Replacements in a minibinder against a carboxylesterase type B domain-containing protein

The target is a carboxylesterase type B domain-containing protein from Archelosauria.

Target sequence: SKTGCWSPELAGKTEAGIVLAHRQMAYVPAVIDGVFIPKKPEELLAAKEFSTVPYIIGVNNNEYGWIIPSVRHVQFPSESVSVVADEYLGDTDDPAELRERFQDMMGDIIFVIPALQVSKYHRDSGAPLYFYEFQHRPSTFKDTKPDFVKADHGDEVGFVFGGPFLRSDATEEEKHLSRTIMKYWANFARNGNPNGEGLVEWPVYDLNDQYLELNLKQKKAEKLKGNRMEFWTKIFPEQVKKITEDRKEHSEL

Starting binder, 65 residues: QKPKTNRETFIELINLFNQIQDAKLRVQDSLKKLDDPDSDVTEEEVAKEILEYYDLMAEYFKVLS

Here is the predicted structure of the unmutated complex.
Amino acid sequence: SKTGCWSPELAGKTEAGIVLAHRQMAYVPAVIDGVFIPKKPEELLAAKEFSTVPYIIGVNNNEYGWIIPSVRHVQFPSESVSVVADEYLGDTDDPAELRERFQDMMGDIIFVIPALQVSKYHRDSGAPLYFYEFQHRPSTFKDTKPDFVKADHGDEVGFVFGGPFLRSDATEEEKHLSRTIMKYWANFARNGNPNGEGLVEWPVYDLNDQYLELNLKQKKAEKLKGNRMEFWTKIFPEQVKKITEDRKEHSEL
Amino acid sequence: QKPKTNRETFIELINLFNQIQDAKLRVQDSLKKLDDPDSDVTEEEVAKEILEYYDLMAEYFKVLS
């Protein structure tokens, strides 16, 4: 007889089972959503210290790689689709490049451009801030994420909290990176400045848009996503406005 | 029929993203209503929305790959 028809897989297909499975998968102990701020925004505003408090903010170099975060409603209006495709796709015929550019666009919209906008606002308000781009693909994901994925959304979190020292499969370079990152964060928490003896200099995010590349070896850099910042803050709104106005005039005729 | 151009695929991914965001918000809203004793939202309705969301995610990864 077929008494084994009640497998765990079949049990998960009822309406109640589907809802339960989704609740369990959606319940992620997400400590960080790609932002490292010493105080919650509400606490900063309530303390009237928002413009004077130093903070660390950063992004990963493939924020929309494989993990698909969906923390707020973001949509492309139909009139904007061609504008965005023209900017990001260009004239490539390579499917791998198409994938990379689409992922870059999504990471920019959701994480990188907003993080840079917030960072420029605080810099211009006089608050010292330290910006990073995390660039290391964790070795623990070598067999679970496609080879084209770089530092995905959330990949930096384990390094901040010493994850490599809790796993037998982490490389020695990863343990060193995690120790370095923990030193930067500890220095920052204690002194408002991540820098210290034995560390690569992490510059303040200044008018040259200086930041730190957080990879196995750390390196100063500048002007992260400079052309994309101009696109999203100036070119995109102007182009969409023109398209909307043209469609409106056609419709009224 | 002809293979999709890179531009058509890029636009398809944008459209899938928009649909995924809408589906996610519907699921979130429906889950809140399912927990509300005054709501008439059923587990059947929520499960259907969750399956639509996962179907869209699967299509996204298929096109992305």

Every structure here is model-generated, and every effect on binding is predicted from those structures rather than measured.

1. We begin with I14M and N15Y in the binder's first helix, and binding is expected to increase over the starting design. M14 keeps the isoleucine's contacts with target F76, V81 and M105, and trades F102 for V84. Y15 lies against target V81, where the asparagine had no lasting partner. A flexible methionine and an aromatic ring may cover this hydrophobic patch better, though we cannot divide the credit. This mutant becomes the parent sequence.

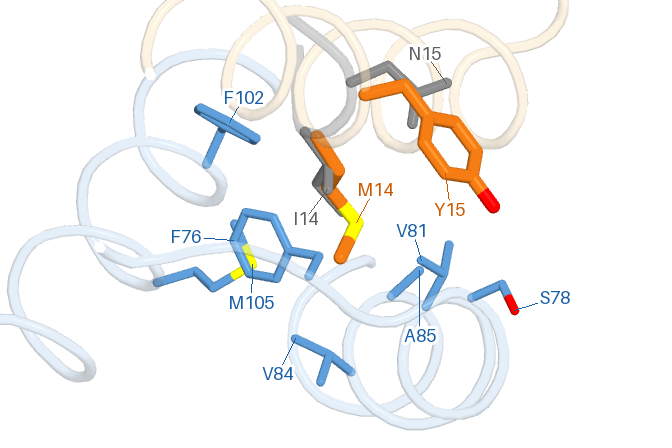
I14M and N15Y near target F76, V81, V84 and M105, with old side chains in gray, new ones in orange and target residues in blue. Each close-up shows one of several predicted models, with close polar atoms joined by dashes; the text counts only contacts that most of the models share.

2. Next come L13G and F17V. By the model's reckoning, this mutant binds about as well as the parent sequence. Glycine all but gives up the leucine's contact with target F102. The neighboring V17 loses target Y64 but keeps V74, F76 and M106, and adds P69 and F102. Gains and losses may cancel, and position 17 appears not to need a ring. We keep the parent sequence.

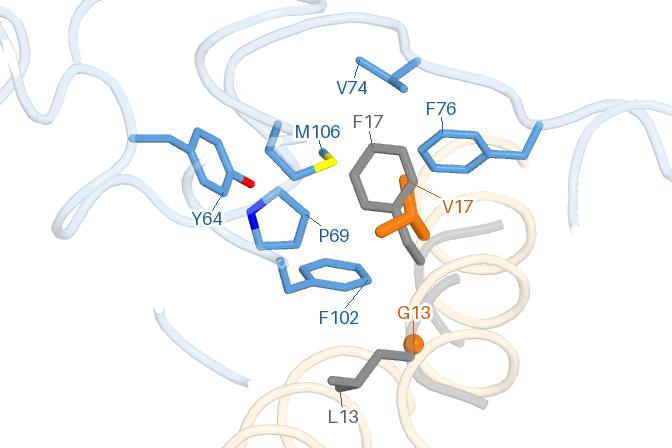
L13G and F17V among target Y64, P69, V74, F76, F102 and M106.

3. Once Y15E and L64A are introduced, predicted binding is weaker. Glutamate loses the tyrosine's hold on target V81, a nonpolar partner with little to offer a charge. At the end of the binder's second helix, L64 rests against target R99 and Q103, whereas alanine only grazes R99. Either loss could be responsible, and both replacements are dropped.

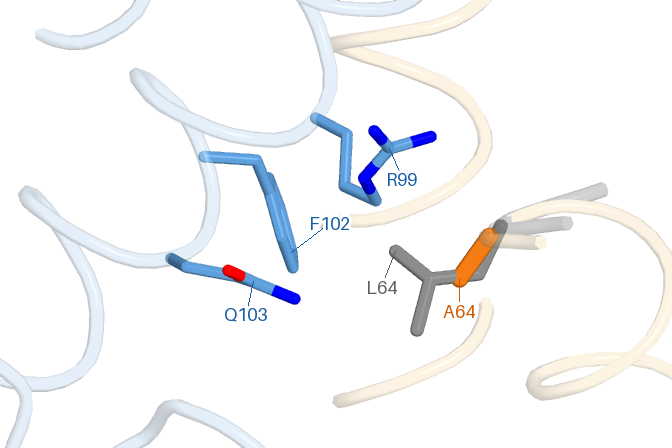
L64A beside target R99, F102 and Q103.

4. With L34K in the first helix and Y53F in the second, binding is expected to stay level with the parent sequence. The leucine only brushes target V19 and R23, and lysine finds no regular partner. Position 53 loses target H22, and the salt bridge from binder D35 to target R23 also goes. These contacts seem to matter little, or are offset as binder N6 meets target L89. The parent sequence stays.

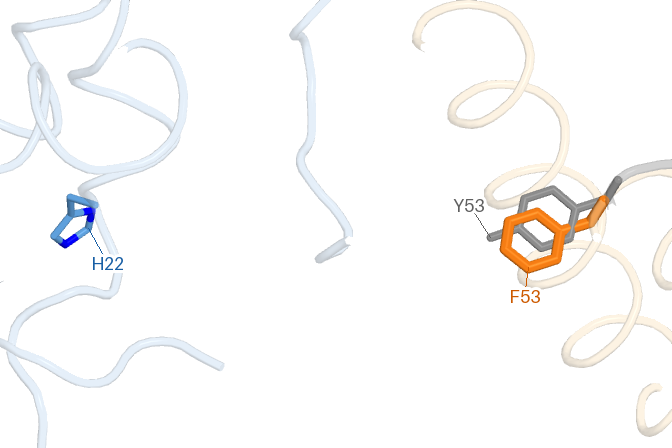
Y53F beside target H22.

5. The model rates the mutant with F10V and L51K a far weaker binder than the parent sequence. Binder F10 sits in a largely hydrophobic pocket formed by target A85, Y88, L89, R101, F102 and M105, while L51, in the second helix, touches target I18. The mutant cannot be placed reliably, so its contacts are unknown. Valine may underfill the pocket, and lysine brings charge to a nonpolar contact. Neither is kept.

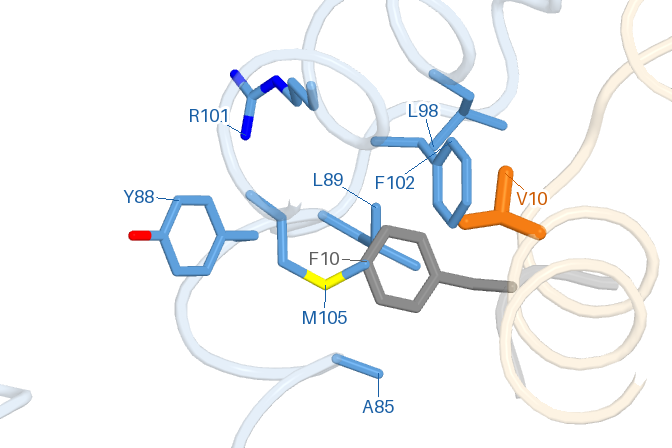
F10V with target A85, Y88, L89, R101, F102 and M105.

6. Once Y15N and L25H go in, the binder is predicted to bind more weakly. Position 25 skims target H73 with either side chain. Restoring asparagine at 15 removes the contact with target V81, and binder N18 loses its backbone hydrogen bond to target Q75. Together with the glutamate mutant, this suggests that the ring at 15 is useful, so we stay with the parent sequence.

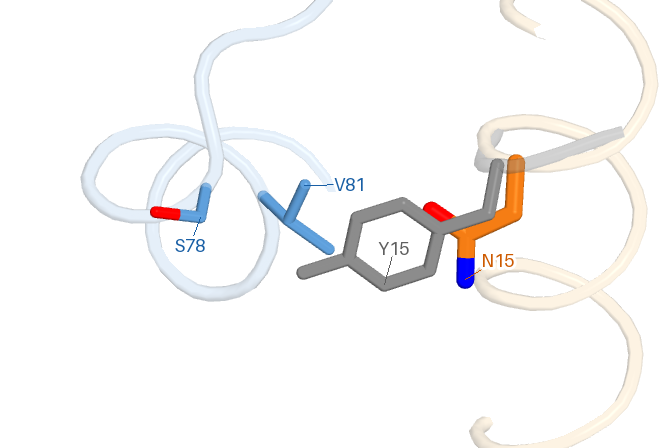
Y15N beside target S78 and V81.

7. When we consider M14Y and E44L, binding is expected to decrease relative to the parent sequence. M14 nestles among target F76, V81, V84 and M105, and E44, in the second helix, lies against the like-charged target E15. Removing that charge might seem helpful, but the model finds no trustworthy arrangement for this mutant. A rigid tyrosine may fit poorly at 14, although the contacts cannot confirm it. Both are discarded.

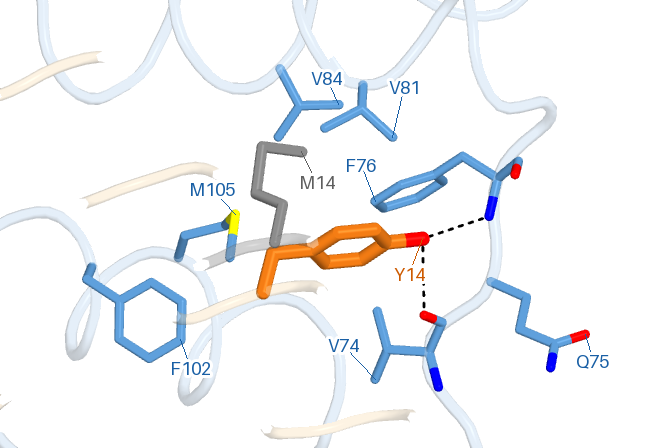
M14Y among target F76, V81, V84 and M105.

8. Now take F17I and Q21S. By the model's reckoning, this mutant is a stronger binder than the parent sequence. I17 retains target V74, F76 and M106 and exchanges Y64 for F102, while binder I11 gains target A85. Position 21 only skirts the target loop from R72 to Q75, before and after. A branched aliphatic side chain may seat the helix better, which would also fit the tolerated valine at 17, but neither replacement is tested alone. Both enter the parent sequence.

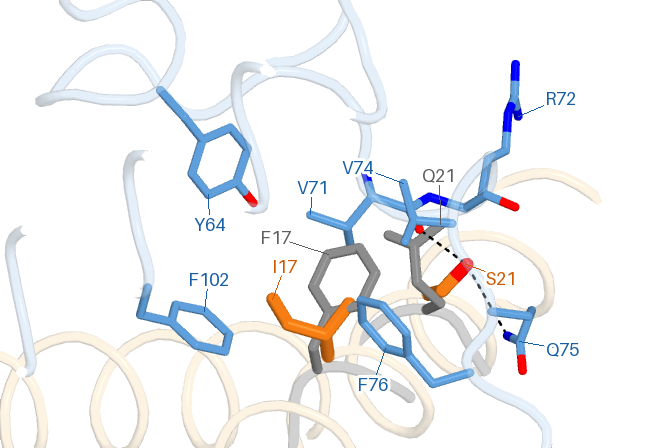
F17I and Q21S near target Y64, R72, V74, Q75, F76 and F102.

9. Once F10I and V27A are introduced, predicted binding becomes far weaker. Of the phenylalanine's partners, I10 holds only target L89 and F102, losing A85, Y88, R101 and M105. Nearby, binder N6 loses a hydrogen bond to the backbone of target T92, and further along the helix A27 falls short of target H22. As with valine, a short, branched residue at 10 probably leaves the pocket underfilled. We carry neither forward.

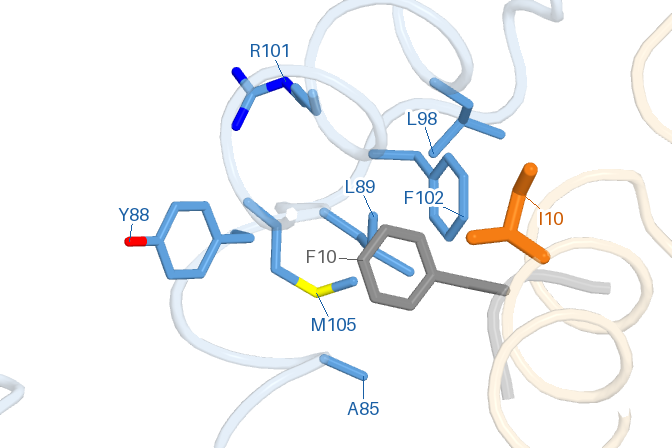
F10I with target A85, Y88, L89, R101, F102 and M105.

10. With S21Q and Y60F, binding is expected to match that of the parent sequence. The restored glutamine now hydrogen-bonds to the backbone of target P69 and R72 and touches H73 and V74. In the second helix, F60 keeps target F102 and adds I67 and P69. Yet binder F61 loses target W66, and binder L64 its backbone hydrogen bond to target R99. New contacts need not bring a net gain, and the parent sequence stands.

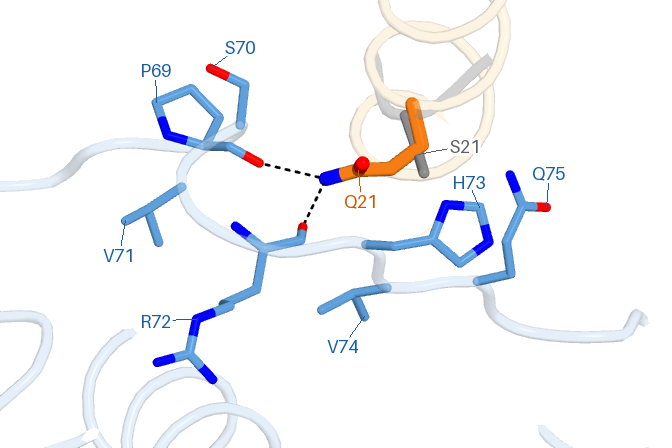
S21Q along the target loop from P69 to Q75.

11. The model judges the mutant with Y15H and L34I about as good a binder as the parent sequence. Histidine makes only glancing contact with target V81, and position 34 remains at the fringe, near target R23. A smaller ring may preserve enough of what tyrosine offers, unlike glutamate or asparagine, though the contacts show little difference among those substitutes. We retain Y15 and L34.

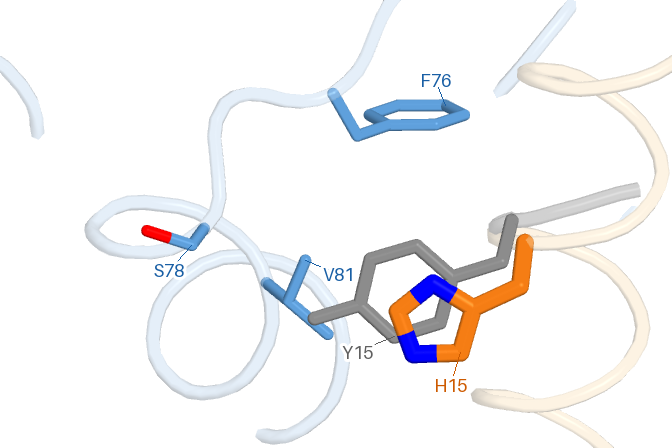
Y15H near target F76, S78 and V81.

12. Once F10M and Y60M are introduced, predicted binding is neither tighter nor weaker. M10 loses target Y88 but keeps A85, L89, R101, F102 and M105, and picks up L98. M60 touches target F102, as the tyrosine does. Methionine is long and flexible, so it plausibly fills space that valine and isoleucine cannot. The pocket seems to ask for reach more than aromaticity. The parent sequence is unchanged.

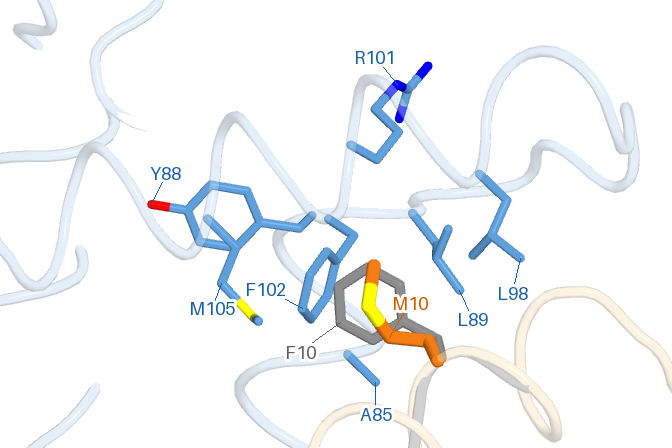
F10M with target A85, Y88, L89, L98, R101, F102 and M105.

13. For the mutant with K24R and M57A, binding is expected to stay level with the parent sequence. The lysine hardly reaches target S70, while arginine lies against it and hydrogen-bonds to its backbone. In the second helix, position 57 shifts from target I68 to P69, and binder Y53 gains contacts with both. This looks like a rearrangement along the loop without net benefit, and it is not kept.

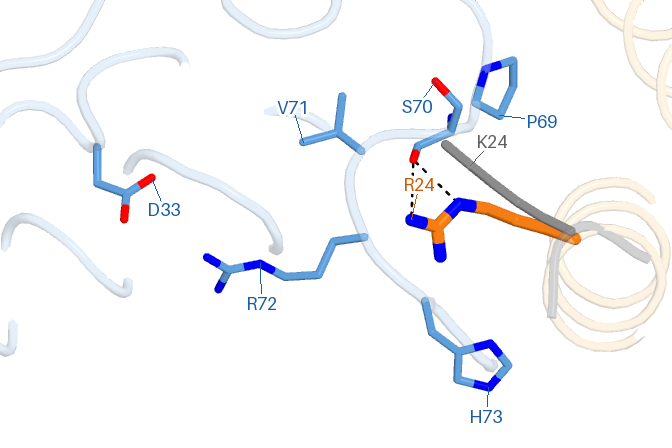
K24R near target D33 and the loop from P69 to H73.

14. By the model's reckoning, L13F with I20T gives a weaker binder than the parent sequence. Position 13 touches target F102 either way, and position 20 has no persistent partner. However, binder Y60 loses target F102, and binder L64 its backbone hydrogen bond to target R99. Since glycine was tolerated at 13, the ring may be crowding its neighbors, or threonine may unsettle the helix. We drop both.

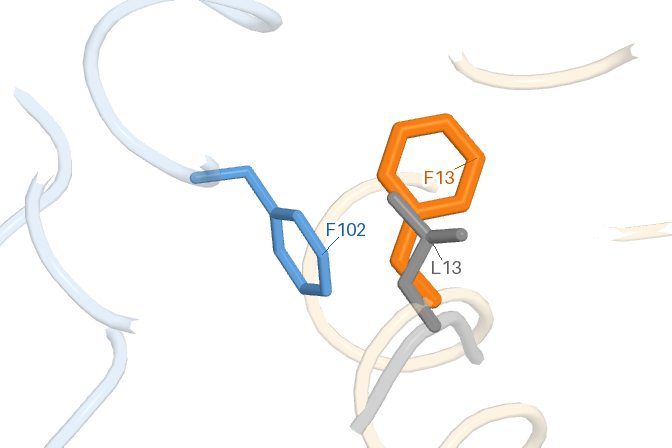
L13F beside target F102.

15. Once T9K and K24N are introduced, the binder is predicted to bind more tightly. K9 touches target L98, as threonine does. N24 replaces a marginal contact with target S70 by hydrogen-bonding to the backbone of V71 and leaning on R72. Binder S21 also gains a hydrogen bond to the backbone of target H73. A short, neutral amide may suit this spot beside an arginine better than lysine or arginine does, though K9 could contribute too. This is our new parent sequence.

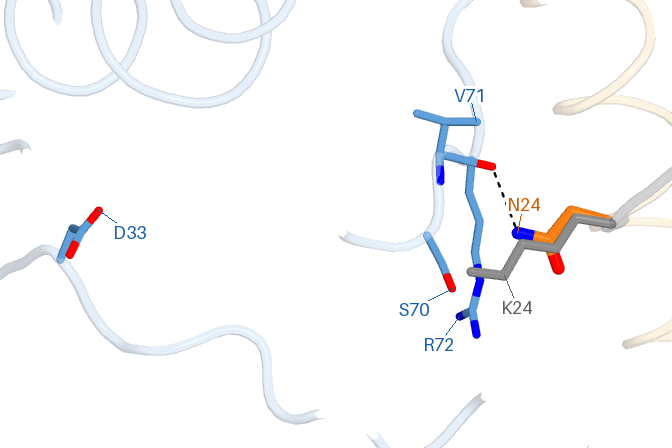
K24N near target D33, S70, V71 and R72.

16. With K9Y and M14L, binding is expected to fall far below that of the parent sequence. Y9 loses target L98. L14 keeps target F76, V81 and V84, exchanging F102 for M105. The start of the helix appears to shift: binder N6 loses target L89 and a hydrogen bond to D94, while binder R7 gains bonds to target G90 and D93. These contacts do not readily explain so large a drop, or which replacement causes it. Neither is kept.

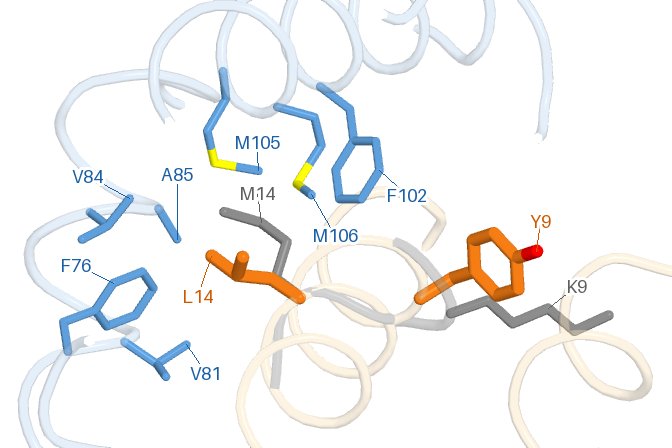
K9Y and M14L, with the parent binder overlaid on the mutant's pose, and target F76, V81, V84, F102 and M105 drawn.

17. The model rates the mutant with Q28D and S65N a stronger binder than the parent sequence. The glutamine only brushes target H22 and R72, whereas D28 forms a salt bridge with R72, which binder S21 now touches as well. N65, at the binder's tail, just grazes target R99, where serine had no regular partner. Charge pairing is the likelier explanation, although it is not isolated. Both replacements are carried forward.

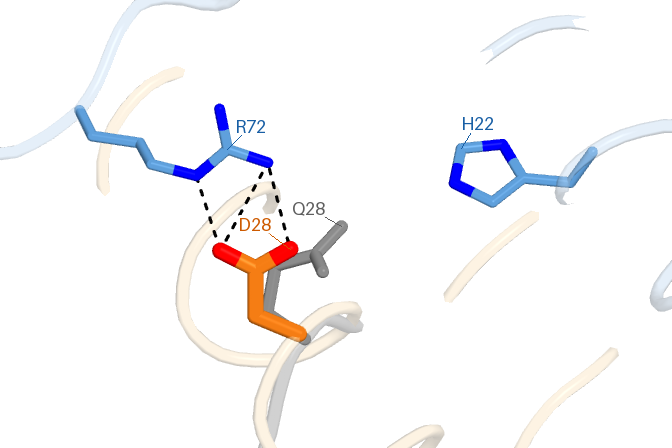
Q28D near target H22 and R72.

That mutant is the best overall, with a confidently modelled interface and far better predicted binding than the start. It carries T9K, I14M, N15Y, F17I, Q21S, K24N, Q28D and S65N.

Final sequence: QKPKTNREKFIELMYLINQISDANLRVDDSLKKLDDPDSDVTEEEVAKEILEYYDLMAEYFKVLN

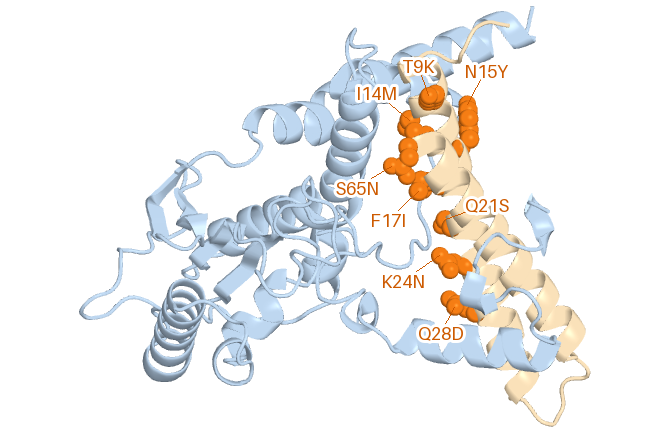
The whole final complex, with the target pale blue, the binder pale orange and side chains that differ from the start as orange spheres.

So what does this target want? Replacements came in pairs, so the lessons are inferences, but the predictions favor a hydrophobic face on the binder's first helix. Position 10 needs a large or long nonpolar side chain, phenylalanine or methionine, in the pocket around target L89, F102 and M105. Methionine at 14, a ring such as tyrosine at 15 and isoleucine at 17 cover the adjoining surface around target F76 and V81.

Beside that face, the predictions favor polar partners for the target's loops. Binder N6 bonds to the backbone of target T92 to D94 and binder N18 to that of F76, though neither was varied. Asparagine at 24 meets the backbone of target V71, and aspartate at 28 pairs with target R72. The second helix lies against target E15 to H22 and near F102, and tolerates some change at 53, 57 and 60.

The predictions argue against valine or isoleucine at 10, and glutamate or asparagine at 15. With less certainty, they also discourage tyrosine at 9, phenylalanine at 13, and tyrosine or leucine at 14.